# Redesigning the interface of a thioredoxin minibinder

On thioredoxin from Megasphaera, an 82-residue minibinder covered a largely hydrophobic surface: loops bearing tryptophan, methionine, alanine and valine, flanked by a strand and the charged side of a helix.

Target sequence: MAVVSIDSDADFSVKVLRQPGIVIADFWAPWCEPCKMVHSEISQAAANFGDAVKVVRINVDTMRNVAEKYEIMAVPTLLFFKDGKPLKRIIGYASQAEISKFLASVVAENKAAGFDNKNIGMI

Starting binder: NKKEEKYDKLMEKIFKKLYKELAKEEGIDLKEYPIDMVYSILGLFFIRFRKGPPETEESMKNKIRKNLRKFFKQLKEQKKQQ

Here is the predicted structure of the unmutated complex.
């Protein structure tokens, strides 16, 4: 599992908007004490999904344009993306179990769609 | 500087009061969503995007109320999906 910091709008575009599959965007700030705990919960949940789930960290103090675009009004806040489109928002504390349950439901849907593509034979 | 520090202290005081009042009105549990998780972000938007910061206490209150209502709307939508 790879956890990547987003350092620019271009970086966000490449690693989130143009990233196929599931990306968890972890919005945090240096002044946010509980953000460390939530990041740990995210990392633990995502680790069980291998390459199917990627995690990015977005510092709201340096990534103001992204935070404004997605109306991030509190930290910690998680945005889940699927194929570059926002899918779910969790504001505040989120446990590993809560995150894993949602990921499992989305990954199952994604595998079904990918399986259909492989079996069509038209690609 | 002393003027900016006085302004920030006033804004924080008003923000804290309005957060408590509006959270009560909206049925938001302050133990689950303490002001500390919100204030610095909304302060970020006001401070970092200030092209014309509120010049009066009344306009400051109005802007804080507007943004807090947006936040509480997000929280209520989240609760409906849980």
């Amino acid at each position: 599992m790879a956890v990547v910091s987003i350092d620019s709008d271009a970086d966000f575009s490449v690693k989130v908007l143009r990233q196929p599959g599931i990306v968890i965007a972890d919005f945090w700030a240096p002044w946010c004490e509980p953000c460390k705990m939530v990041h740990s919960e995210i990392s633990q949940a995502a680790a069980n999904f291998g390459d199917a789930v990627k995690v990015v960290r977005i510092n709201v103090d340096t990534m103001r344009n992204v935070a404004e675009k997605y109306e991030i009004m509190a930290v910690p806040t998680l945005l889940f993306f699927k194929d570059g489109k926002p899918l779910k928002r969790i504001i505040g504390y989120a446990s590993q179990a809560e995150i894993s349950k949602f990921l499992a439901s989305v990954v199952a849907e994604n595998k079904a769609a990918g399986f259909d593509n492989k079996n069509i034979g038209m690609i | 500087n002393k003027k900016e520090e006085k302004y920030d202290k006033l804004m924080e005081k008003i923000f804290k009061k309005l957060y408590k009042e509006l959270a009560k009105e909206e049925g938001i549990d302050l133990k689950e969503y303490p002001i500390d998780m919100v204030y610095s972000i909304l302060g970020l938007f006001f401070i970092r995007f200030r092209k014309g910061p509120p010049e009066t206490e009344e306009s400051m209150k109005n802007k804080i109320r507007k943004n807090l209502r947006k936040f509480f709307k997000q929280l209520k939508e989240q609760k409906k999906q849980q």

The binder's second helix lay across target Trp31 and the Met73–Ala74–Val75 loop, while its third reached from that loop to target Ile91. All structures and effects described here were computed, and none was measured in a laboratory. Each variant was built from, and compared with, the best design so far, called the incumbent.

## 1. Phe45→Leu + Arg48→Gln + Lys70→Asn

In this model, Phe45→Leu + Arg48→Gln + Lys70→Asn appeared to leave the binder worse at binding. Binder Phe45 and Lys70 had rested on target Met73, while Arg48 sat near the target's like-charged Arg64. The variant could not be placed reliably, but poorer packing may have outweighed any relief from repulsion.

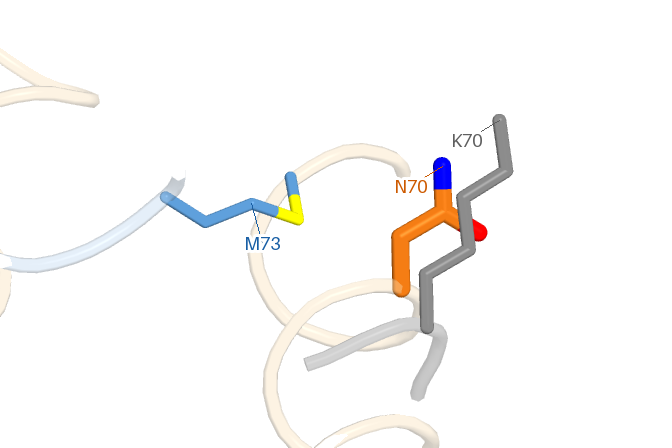
Lys70→Asn beside target Met73, with the old side chain gray, the new one orange and target residues blue. The close-ups each come from a single predicted structure, whose polar contacts are dashed; the text counts only contacts that most of the models share.

## 2. Tyr33→Trp + Lys70→Glu + Leu75→Phe

Setting Tyr33→Trp + Lys70→Glu + Leu75→Phe against the incumbent gave the incumbent a large advantage in predicted binding. Binder Tyr33 and Leu75 had both met target Ile91. Larger rings might have crowded that spot, though no dependable complex emerged to show it.

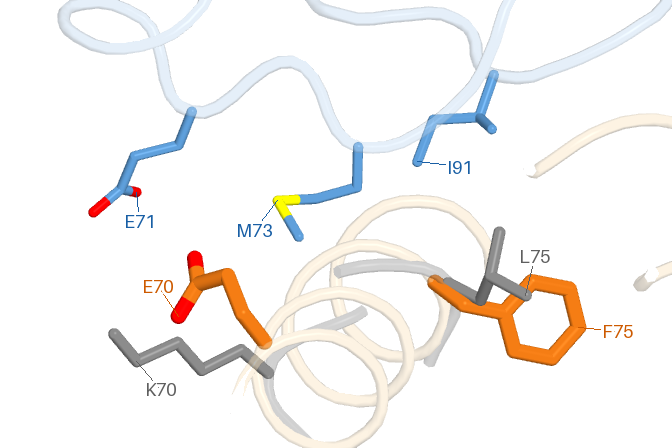
Lys70→Glu + Leu75→Phe with target Glu71, Met73 and Ile91.

## 3. Phe49→Gln + Lys70→Phe + Gln74→Trp

The Phe49→Gln + Lys70→Phe + Gln74→Trp variant looked like a far worse binder in the prediction, and its placement was uncertain. Binder Gln74 had hydrogen-bonded to the backbone of target Glu71 while touching Met73, Arg89 and Ile91. Tryptophan would probably struggle to fit there, but the other replacements could share the blame.

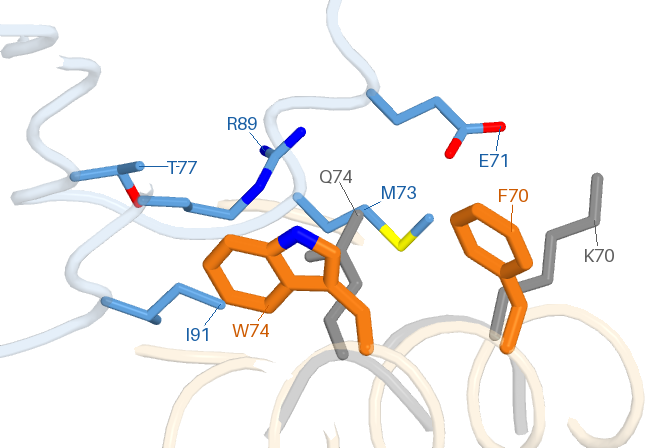
Gln74→Trp + Lys70→Phe, overlaid on the earlier pose, with target Glu71, Met73, Arg89 and Ile91.

## 4. Leu75→Asp

Put simply, Leu75→Asp was predicted to make the binder stick far less tightly. Leucine had lain against target Ile91, and with aspartate no convincing arrangement was found. Burying a charge strips away its water, a likely cost at this hydrophobic contact.

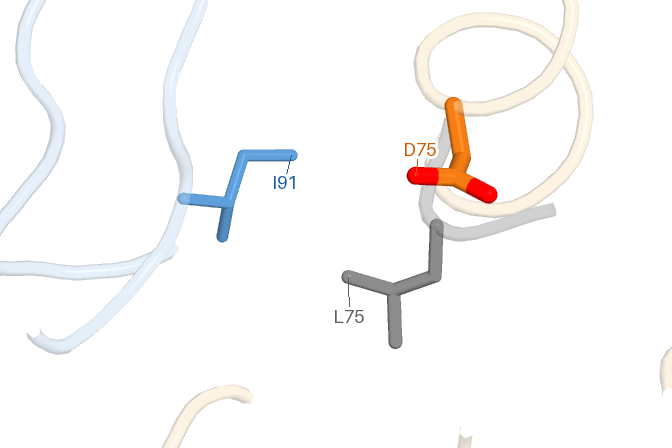
Leu75→Asp beside target Ile91.

## 5. Arg48→Asp

Were the binder to take on Arg48→Asp, the expected result would be essentially unchanged binding. The replacement removed a positive charge near target Arg64, but aspartate found no lasting partner. Reversing a charge evidently did not guarantee a salt bridge, and arginine stayed.

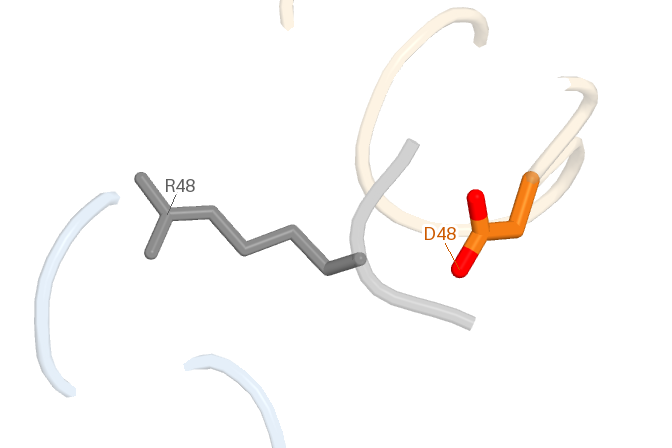
Arg48→Asp, with the old binder overlaid on the new pose and no target residue near enough to draw.

## 6. Met37→Glu + Ile41→Gln + Phe49→Tyr

The computed effect of Met37→Glu + Ile41→Gln + Phe49→Tyr on binding was detrimental. Binder Met37 and Ile41 had covered target Ala74 and Val75. In a shifted pose, the glutamate made no stable contact, the glutamine only grazed the surface, and the tyrosine met target Trp31 instead of Arg64. Polar side chains plausibly suited the hydrophobic loop poorly.

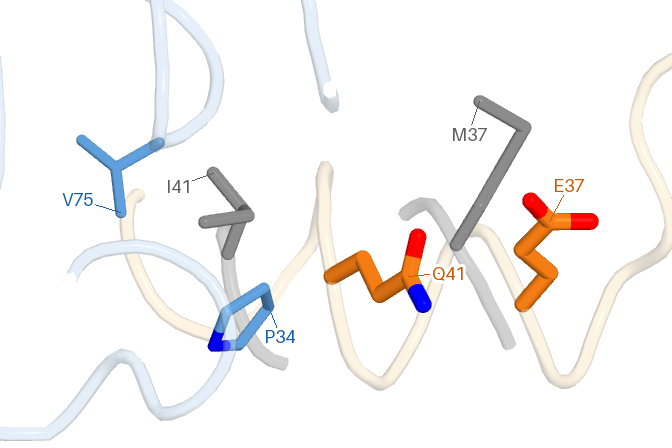
Ile41→Gln + Met37→Glu near target Pro34 and Val75, with the old binder overlaid on the new pose.

## 7. Ile41→Leu + Lys70→Tyr + Phe71→Leu

As modelled, Ile41→Leu + Lys70→Tyr + Phe71→Leu appeared to leave the binder much worse at binding. All three original residues had touched target Met73, and the variant had no trustworthy pose. Both leucines preserved hydrophobic character, so shape may have mattered, although the tyrosine's effect could not be separated.

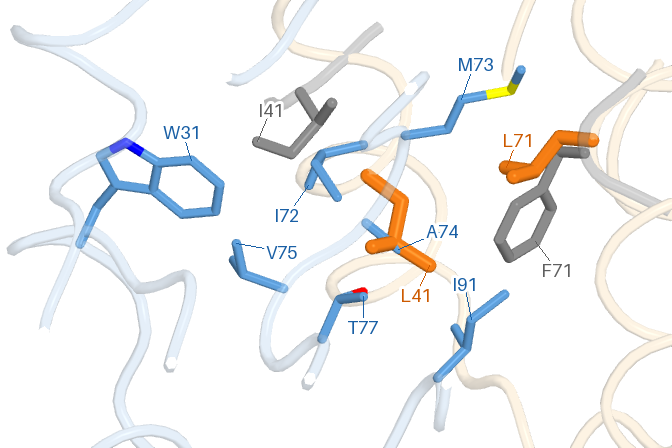
Ile41→Leu + Phe71→Leu, overlaid on the earlier pose, with target Trp31, Met73, Ala74, Val75 and Ile91.

## 8. Ile41→Thr + Phe49→Pro + Phe71→Asp

Between Ile41→Thr + Phe49→Pro + Phe71→Asp and the incumbent, predicted binding heavily favored the incumbent. Three hydrophobic contact residues were replaced, and the new contacts could not be established. Proline may have disrupted the second helix, while aspartate put a charge where phenylalanine had met target Met73, Ala74 and Ile91.

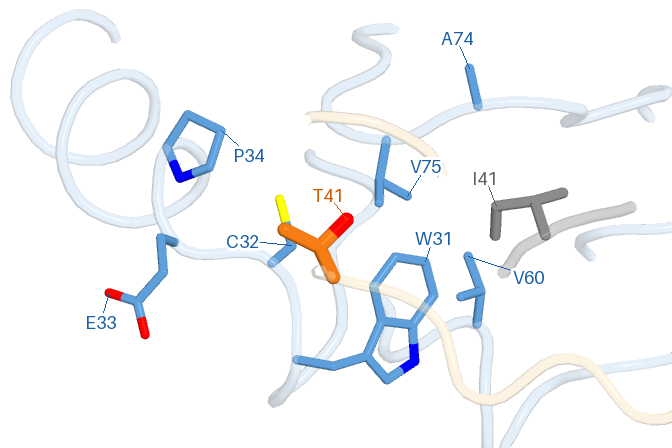
Ile41→Thr, overlaid on the earlier pose, with target Trp31, Val60, Ala74 and Val75.

## 9. Ser40→Asp

The Ser40→Asp variant looked like a weaker binder in the model. Serine had nestled against target Trp31, whereas aspartate held no consistent contact. A larger, charged group was probably unwelcome beside that ring. The starting design remained the incumbent.

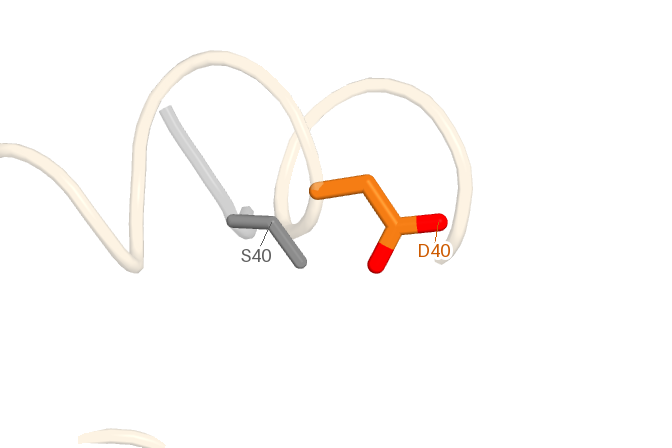
Ser40→Asp, with the old binder overlaid on the new pose and no target residue within drawing range.

## 10. Tyr33→Leu + Val38→Gln + Leu44→Val

In short, Tyr33→Leu + Val38→Gln + Leu44→Val made the modelled binder stick more tightly. Binder Leu44 had lacked a regular partner, but valine met target Trp31, Met73, Ala74 and Val75. Position 33 let go of target Ile91, and position 38 lost its faint contacts.

The pose also shifted. Binder Ser40 gained a hydrogen bond to the backbone of target Val75, binder Ile47 reached target Val60 and Asp61, and binder Ile41 surrendered most of its packing. The shorter Val44 may have let the helix reseat, but no replacement was tested alone. All three were carried forward.

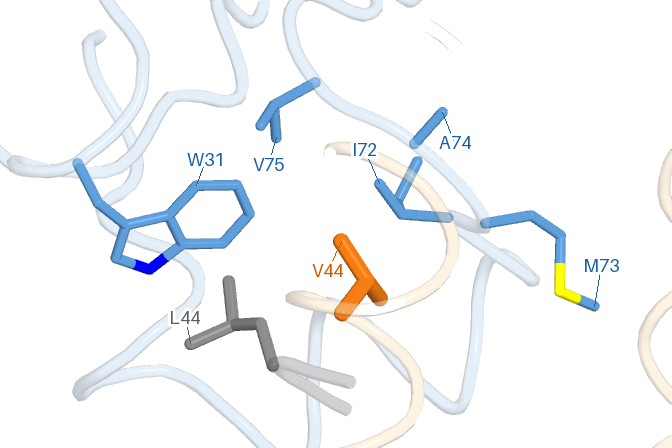
Leu44→Val with target Trp31, Met73, Ala74 and Val75, the old binder overlaid on the new pose.

## 11. Ile47→Leu

Had the binder adopted Ile47→Leu, predicted binding would have stayed about the same. Leucine kept the contacts with target Val60 and Asp61 but lost Trp31 and Arg64, suggesting some tolerance of shape here. Isoleucine was retained.

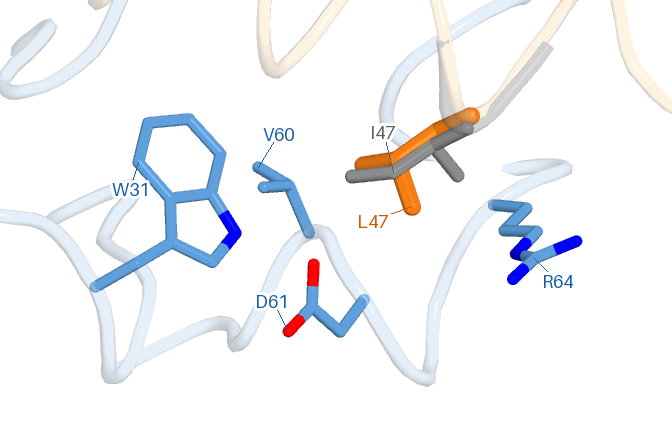
Ile47→Leu with target Trp31, Val60, Asp61 and Arg64.

## 12. Gln78→Glu

The effect of Gln78→Glu on modelled binding was neutral. Both side chains lay against target Ile90 and Ile91, and the hydrogen bond to the latter's backbone persisted. Their similar shapes apparently served equally well, and glutamine stayed.

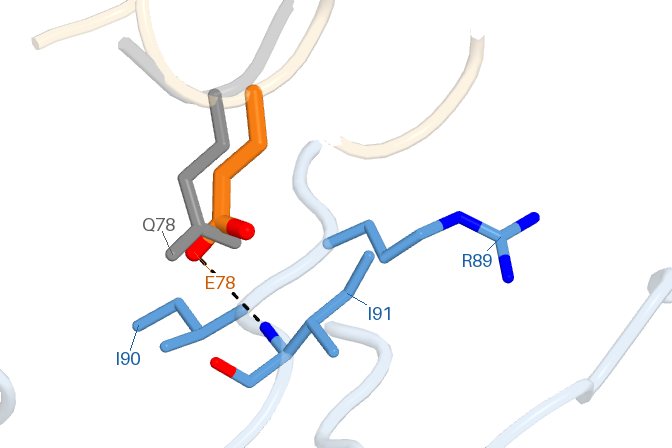
Gln78→Glu with target Arg89, Ile90 and Ile91.

## 13. Lys70→Tyr

In this model, Lys70→Tyr appeared to weaken binding. The incumbent's lysine formed a salt bridge with target Glu71. Tyrosine substituted a hydrogen bond and still touched target Glu71 and Met73. This comparison alone could not distinguish the loss of charge from the addition of a bulky ring.

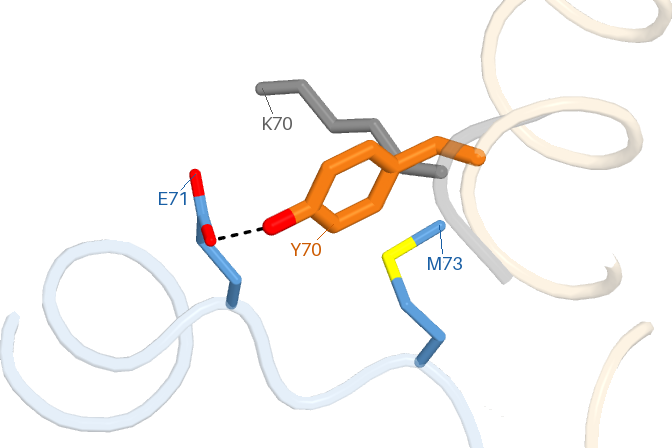
Lys70→Tyr with target Glu71 and Met73.

## 14. Ile41→Val

Ile41→Val versus the incumbent ended with the variant ahead in predicted binding. Both residues merely brushed target Met73 and Ala74, so the contacts did not explain the gain. Valine was carried forward.

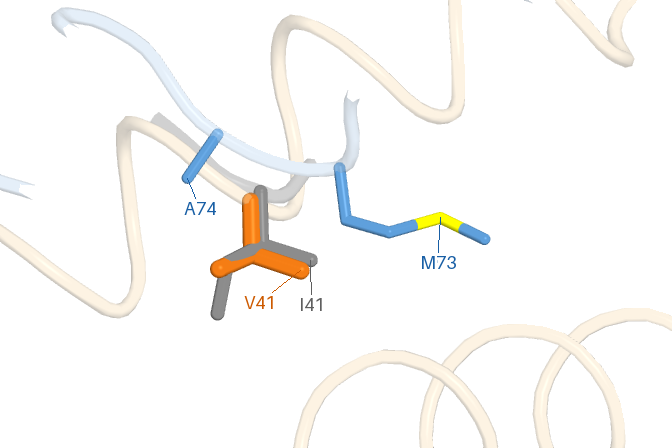
Ile41→Val with target Met73 and Ala74.

## 15. Lys70→Gly

The Lys70→Gly variant looked like neither a better nor a worse binder in the prediction. Glycine gave up the salt bridge to target Glu71 and scarcely reached Met73. The bridge therefore seemed dispensable, making bulk the likelier problem with tyrosine. The incumbent was unchanged.

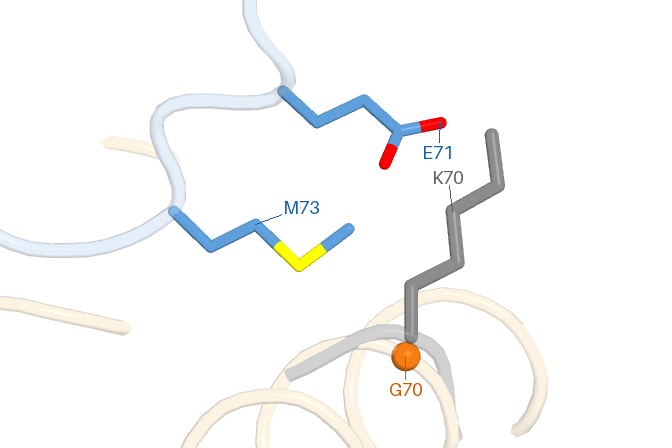
Lys70→Gly with target Glu71 and Met73.

## 16. Asn67→Gly + Lys70→Ile

Simply put, Asn67→Gly + Lys70→Ile tightened the binder's predicted grip. Isoleucine leaned on target Glu71 without a salt bridge, while position 67 still only skimmed target Met73. Elsewhere, binder Phe45 gained contact with target Met73, and binder Val44 lost target Trp31 and Val75. Local repacking may have helped, but neither replacement could be credited alone. Both were kept.

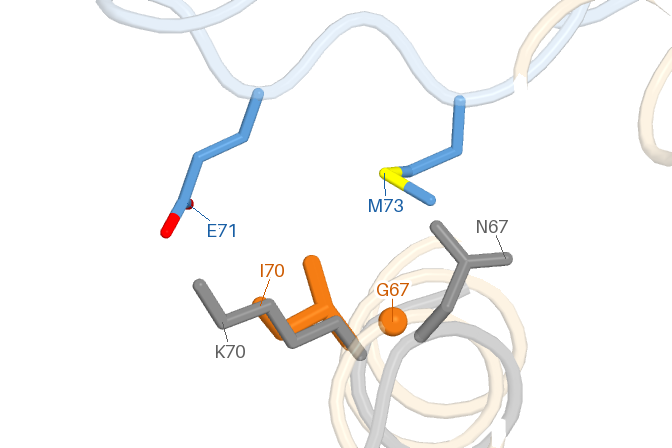
Lys70→Ile + Asn67→Gly with target Glu71 and Met73.

## 17. Gln78→Lys

Were the binder to take on Gln78→Lys, the computed result would be weaker binding. The hydrogen bond to the backbone of target Ile91 survived, but the packing against that residue disappeared. Since glutamate had preserved both without penalty, a close fit probably mattered. Glutamine was retained.

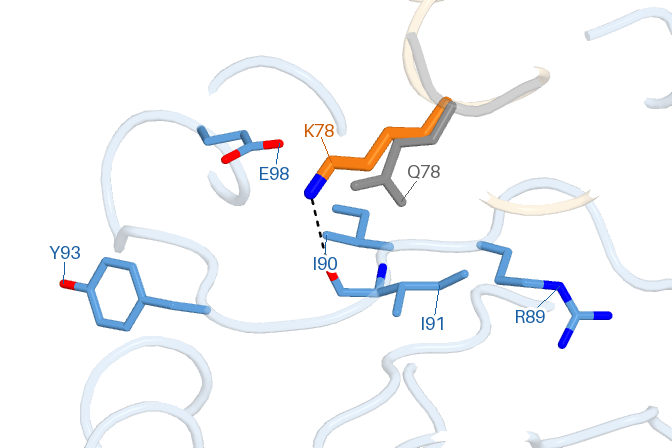
Gln78→Lys with target Arg89, Ile90 and Ile91.

## The resulting design

Variant 16 was the best overall, with far better predicted binding than the start and a confidently modelled interface. It carried Tyr33→Leu + Val38→Gln + Ile41→Val + Leu44→Val + Asn67→Gly + Lys70→Ile.

Final binder: NKKEEKYDKLMEKIFKKLYKELAKEEGIDLKELPIDMQYSVLGVFFIRFRKGPPETEESMKNKIRKGLRIFFKQLKEQKKQQ

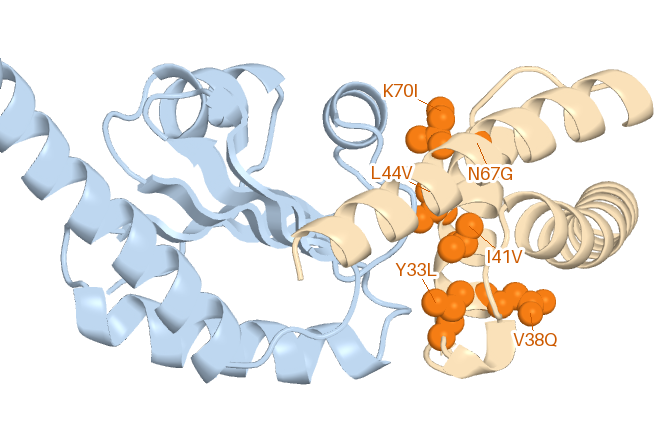
The final complex, with the target pale blue, the binder pale orange and side chains that differ from the start as orange spheres.

## What this target wants

The predictions favored hydrophobic cover for the target's central loop, supplied by binder Val44, Phe45 and Phe71 around target Met73. On either side, binder Ile47 met target Trp31 and Val60, while binder Met37 and Leu75 covered target Ile91.

Polar side chains suited the exposed backbone: binder Ser40, Arg48, Gln74 and Gln78 hydrogen-bonded to target Val75, Ile72, Glu71 and Ile91, respectively. After the pose shifted, the predictions preferred valine at binder position 41, and isoleucine at 70 together with glycine at 67.

They disfavored aspartate at binder positions 40 and 75, tyrosine at 70, lysine at 78, and every attempt to replace three established contact residues at once. Overall, they favored close hydrophobic packing and hydrogen bonds to the target's backbone over charge pairing.